The starting design is a 69-residue minibinder that lays two strands and a helix against a DUF1902 domain-containing protein from Okeania sp. SIO3I5.

Target sequence: MAQQITCQVESFWDAEAKVWVATSADLPGLATEADTIEALSQKLREMIPELMVLNQIISSDYVGNIEFKLTSYRQEEIKVAS

Starting binder: MKKKLKVIVMPFEINGKKHAFLALFPEDSERIIRVLLKQVEEIIKETEGEEVVKEKVERFLERIEEVKQ

Predicted complex (target, then binder):
Amino acid sequence: MAQQITCQVESFWDAEAKVWVATSADLPGLATEADTIEALSQKLREMIPELMVLNQIISSDYVGNIEFKLTSYRQEEIKVAS
Amino acid sequence: MKKKLKVIVMPFEINGKKHAFLALFPEDSERIIRVLLKQVEEIIKETEGEEVVKEKVERFLERIEEVKQ
């Protein structure tokens, strides 16, 4: 029987390193980085199922869907000069 | 076919029951290693106590070095 498997992921922009850093309180051990949100999402699609199997959230022969929610935070300063 | 990810395993105990912190090897950077170390530190503090945090963090670093080889 298929069940709703979800994972909330947060990412923060590191302006010095110019990367997005992602972690999840739902999935301890998930930590990765990427230059763009698209690249980050691709890494997450690969890593989340592997970690969920390792953490026994899903079985190694699980067939079904995994949903993740990516919330990204980025703060920038705009200098307005004359 | 997707690339296989390497696993770092850090065991710990809660009331004599065995658990493991499991992480995928950070092919990325030392920045990610430090994020993982913070996660290990917090878990060990809550489960085994602050007195063993340093030892367990050092063990985690040793496991990372083993995986890099």

The binder's strands reach the target's P28–G29 loop and a helical face carrying M47, L51 and L54. Its first helix lies across the target strand A31–E33. Every structure and outcome here is a computed prediction, with no binding measured in the lab.

## Positions 1 and 5

What does M1N+L5E do? The binder's M1 has no lasting target contact, while L5, on the first strand, rests against the target's M47.

The modelled interface improves, and both swaps carry forward. N1 stays free, E5 forms a salt bridge with the target's K43, and the binder shifts, bringing its A20 to the target's L54 and N55. The charge pair may help, though neither swap is tested alone.

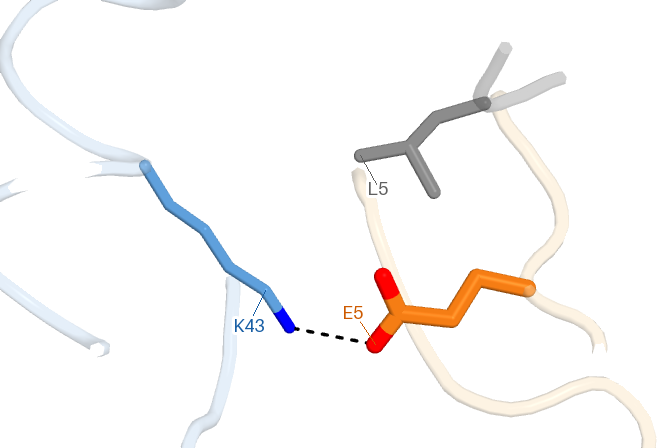
L5E beside the target's K43, with the old side chain gray, the new one orange and the target blue. Each close-up shows one of several predicted models, with close polar atoms joined by dashes; the text goes by what most predictions agree on, which may be fewer bonds.

## Positions 32 and 43

How does I32V+I43R fare? In the binder's first helix, I32 covers the target's A31, T32 and E33, and I43 only grazes its P28.

This variant falls far behind in the prediction. V32 keeps the same partners and R43 leans on P28, but the binder moves, losing its links to the target's K43 and N55. Either swap could be responsible.

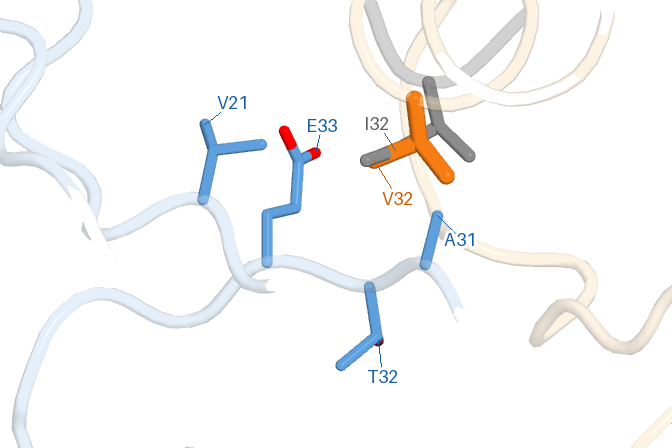
I32V with the target's V21, A31, T32 and E33.

## Positions 24 and 36

What happens with L24Y+L36H? On the binder's second strand, L24 makes backbone hydrogen bonds to the target's A31 and T32 and packs against K43 and M47. The helix residue L36 touches the target's A31.

The pair is computed to be strongly unfavorable. The binder has no reliable placement, perhaps because these more polar rings fit poorly where leucines sat.

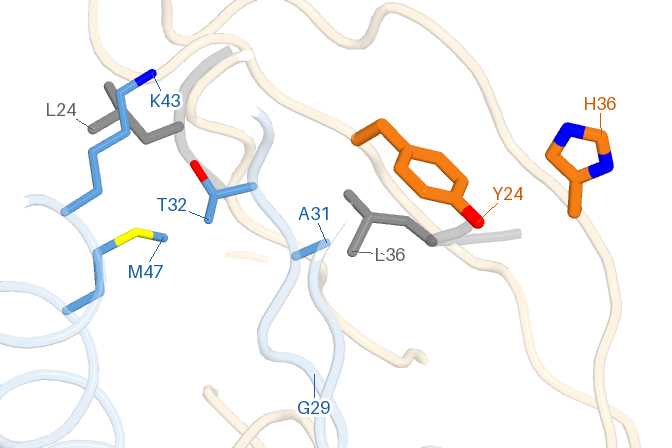
L24Y+L36H with the target's G29, A31, T32, K43 and M47.

## Positions 22 and 36

And L22F+L36K? The binder's L22 pairs its backbone with the target's G29 and A31, as neighboring strands do in a sheet, while its side chain meets M47, E50 and L51. L36 sits on the target's A31.

The modelled interface deteriorates sharply. K36 still reaches A31, but the binder shifts and F22 has no stable contact. Losing that strand pairing is a plausible cause.

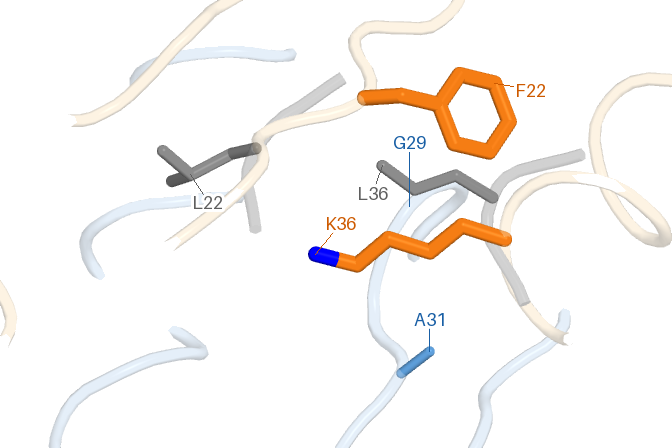
L22F+L36K with the target's G29 and A31.

## Position 26

What about P26Y? The binder's P26, on the second strand, touches only the target's E33.

Tyrosine comes out ahead in the prediction and joins the best design so far. It packs against the target's V19, E33 and A34, hydrogen-bonds through its backbone to E33, and bonds to both the backbone and side chain of D35. Proline lacks a backbone NH, so the swap probably extends the strand pairing as well as covering more surface.

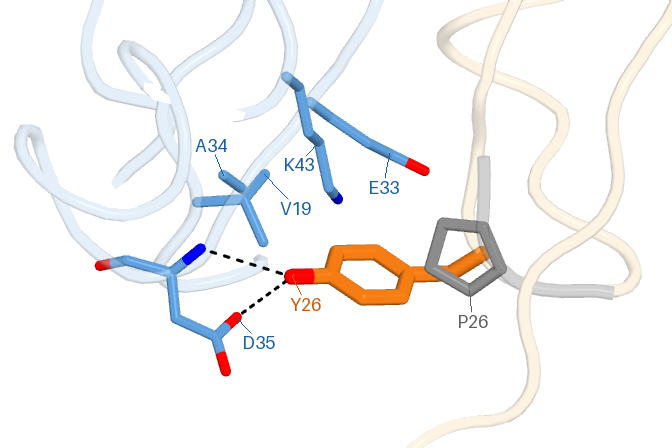
P26Y with the target's V19, E33, A34, D35 and K43.

## Position 20

How does A20L compare? The binder's A20, earlier on that strand, touches the target's L54 and hydrogen-bonds through its backbone to N55.

The swap is computed to be unfavorable. Leucine keeps both contacts, so they don't explain the decline, though the site may have little room.

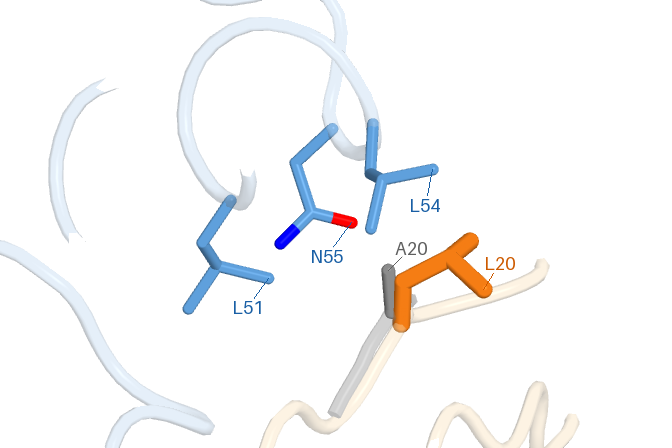
A20L with the target's L51, L54 and N55.

## Positions 20 and 22

What comes of A20N+L22K? The binder's A20 meets the target's L54 and N55, and L22 joins the target strand while packing against the M47 helix.

The variant lands well behind in the prediction. The binder shifts, N20 loses contact, and K22 gives up the strand pairing to touch the target's L54 and bond to its backbone. Two polar side chains may suit this largely hydrophobic face poorly.

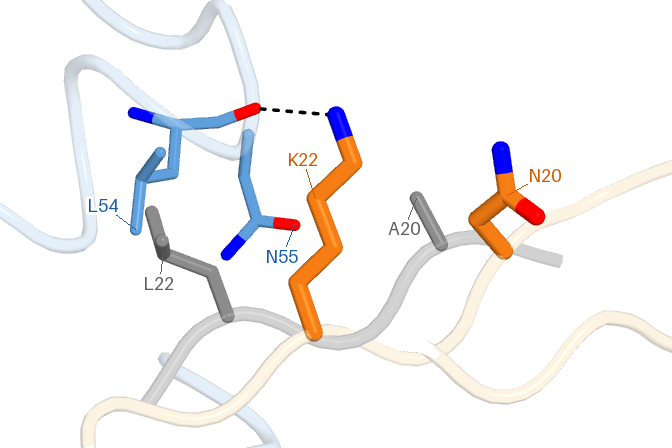
A20N+L22K with the target's L54 and N55.

## Positions 3 and 5

Does K3E+E5Q change anything? The binder's loop residue K3 now forms a salt bridge with the target's D35, and E5 forms one with K43.

The prediction is essentially unchanged, so K3 and E5 stay. E3 makes no lasting contact, while Q5 hydrogen-bonds to K43. Neither salt bridge seems essential.

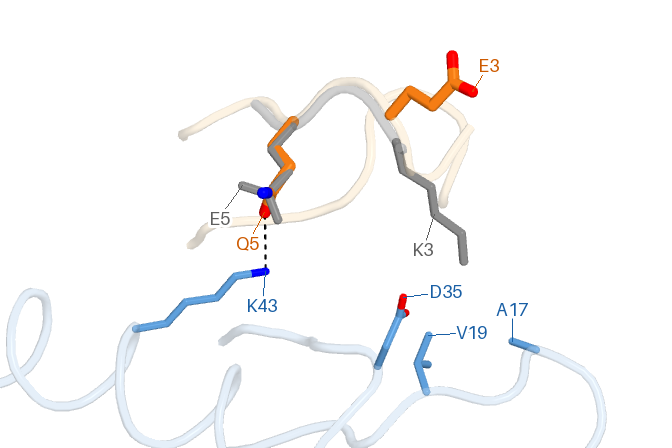
K3E+E5Q with the target's A17, V19, D35 and K43.

## Positions 22 and 32

Where does L22R+I32V land? The binder's L22 bridges the target's strand and helix, and I32 covers the target's A31–E33.

The modelled interface deteriorates. V32 keeps its partners, but R22 touches only the target's L54, without the backbone pairing. That loss may contribute, as may valine's smaller packing surface.

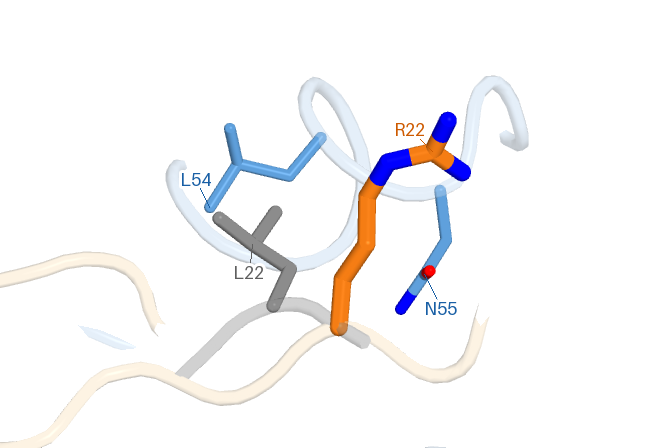
L22R with the target's L54 and N55.

## Positions 20 and 31

What is the effect of A20R+R31K? The binder's A20 sits by the target's L54 and N55. Its helix residue R31 lies over the target's V19 and V21 and forms a salt bridge with E33.

Together they are computed to be very unfavorable. R20 scarcely reaches L54 and loses the bond to N55, while K31 keeps V21 but trades E33 for the target's D14. Disturbing both ends of the interface likely adds up.

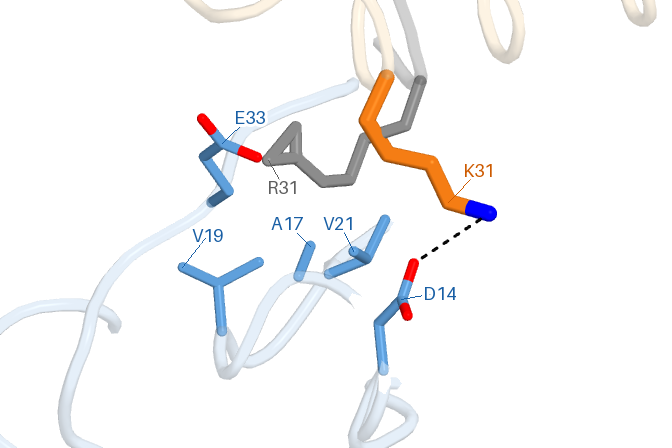
R31K with the target's D14, A17, V19, V21 and E33.

## Positions 22 and 26

How about L22R+Y26F? Both binder residues pair with the target's backbone. L22 also packs against the M47 helix, and Y26 covers the target's V19 and A34 and bonds to D35.

The variant comes out far behind in the prediction. This time R22 keeps leucine's contacts and adds a salt bridge to the target's E50. F26 packs as before but, lacking a hydroxyl, loses the bonds to D35. That loss or a partly buried arginine could be the cost.

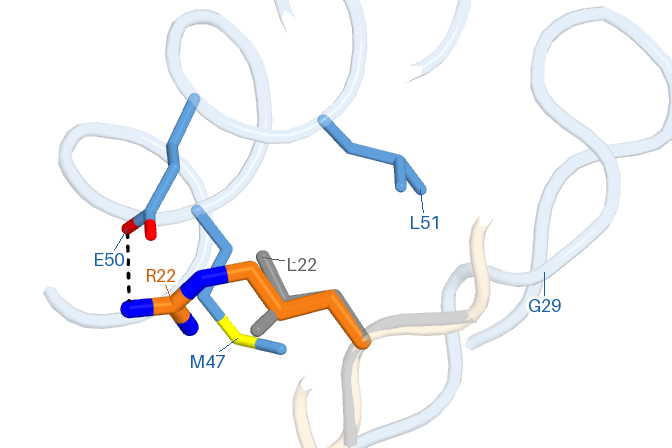
L22R with the target's G29, M47, E50 and L51.

## Positions 21 and 32

What does F21R+I32A bring? The binder's strand residue F21 lies against the target's G29, and I32 against A31–E33.

The modelled interface deteriorates badly, and no dependable binding position emerges. Removing two large hydrophobic side chains may weaken the binder's own core as well as its grip.

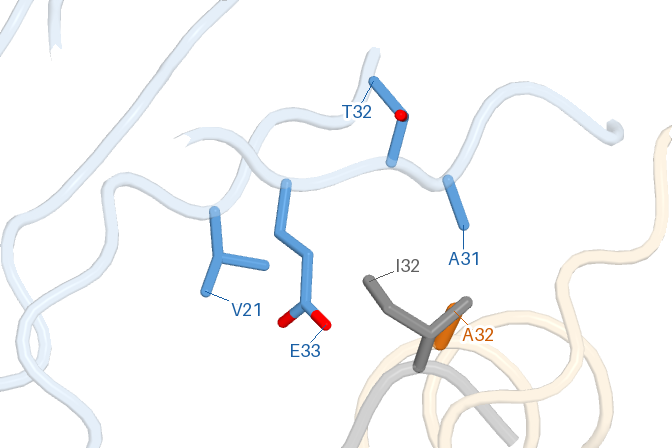
I32A with the target's V21, A31, T32 and E33.

## Positions 25 and 31

How does F25K+R31L turn out? The binder's F25, on the second strand, packs against the target's E33, which is also the salt-bridge partner of its R31.

These swaps are computed to be highly unfavorable, leaving the binder's placement uncertain. Losing both the aromatic packing and the arginine's charge pair may be too much.

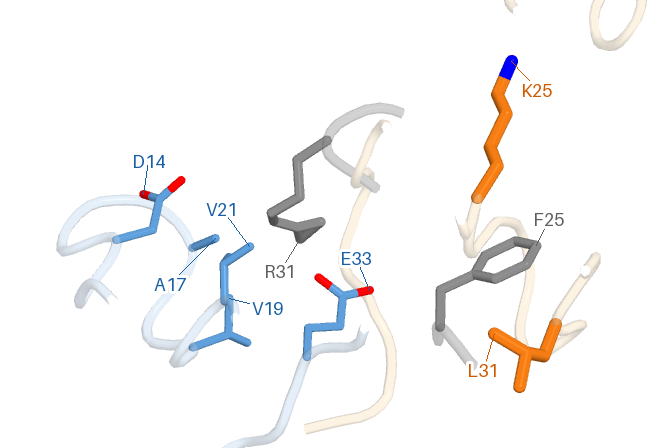
F25K+R31L with the target's D14, A17, V19, V21 and E33.

## Position 22

What does L22H do alone? The binder's leucine pairs with the target's G29 and A31 and packs against M47, E50 and L51.

The two come out about level in the prediction, and leucine stays. H22 keeps those contacts and adds a hydrogen bond to E50, while the binder's A20 loses its bond to the target's N55. The site apparently tolerates some polarity, and even a ring.

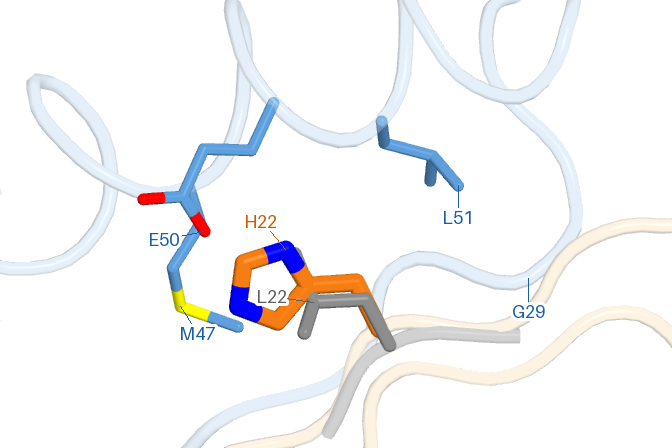
L22H with the target's G29, M47, E50 and L51.

## Positions 11 and 18

What follows from P11T+K18Q? The binder's P11 and K18, one on each strand, have no persistent target contact.

The modelled interface improves, and both swaps are kept. Neither new residue engages the target, so contacts offer no explanation. Threonine suits strands better than proline and might steady the fold.

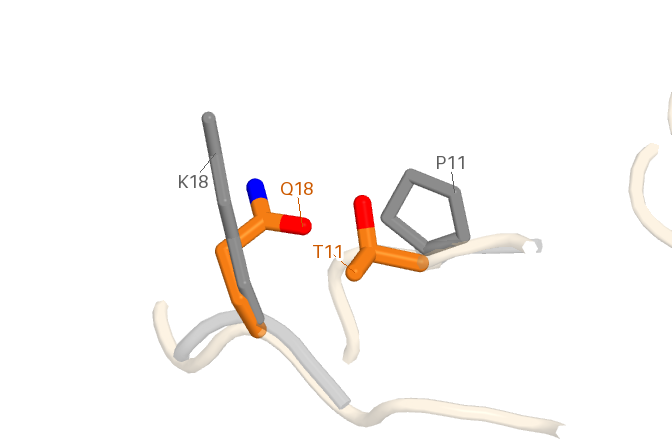
P11T+K18Q, with no target residue close enough to draw.

## Position 3

How does K3G fare? The binder's K3 forms a salt bridge with the target's D35.

The modelled interface holds steady, and K3 remains. Glycine has no lasting contact, and the binder's Y26 loses its bond to the D35 side chain. Its K2 reaches the target's A17 and V19, possibly compensating.

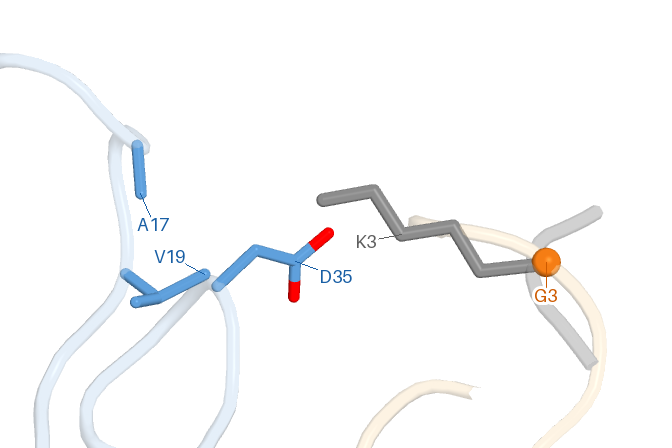
K3G with the target's A17, V19 and D35.

## What this target wants

The best design overall carries M1N+L5E+P11T+K18Q+P26Y. It comes out far ahead of the start in the prediction, with a confidently modelled interface.

Final binder: NKKKEKVIVMTFEINGKQHAFLALFYEDSERIIRVLLKQVEEIIKETEGEEVVKEKVERFLERIEEVKQ

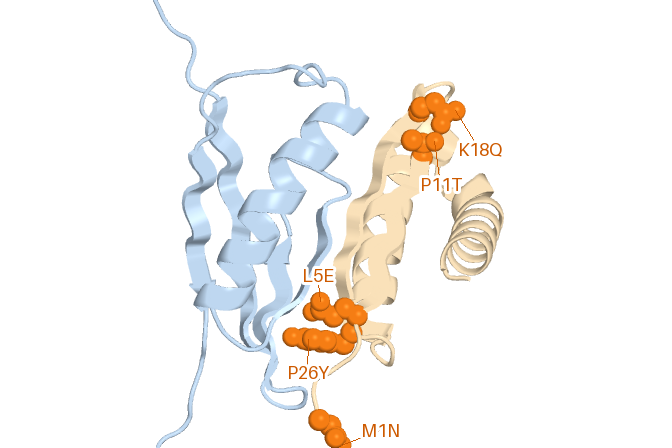
The final complex, with the target pale blue, the binder pale orange and the changed side chains as orange spheres.

The predictions favor a binder strand whose backbone pairs with the target's G29–E33 through positions 22, 24 and 26. Along it, they prefer a small alanine at 20, leucine or histidine at 22 against the target's helix, and tyrosine at 26 reaching the target's V19 and D35. Glutamate or glutamine at 5 can meet the target's K43, and the charge at 3 looks optional.

The binder's hydrophobic F21, L24, F25, I32 and L36 seem worth keeping, as does its R31 opposite the target's E33, although these were only changed in paired swaps. The predictions argue against larger side chains at 20 and proline at 26 and, less firmly, against lysine, arginine or phenylalanine at 22 and smaller side chains at 32.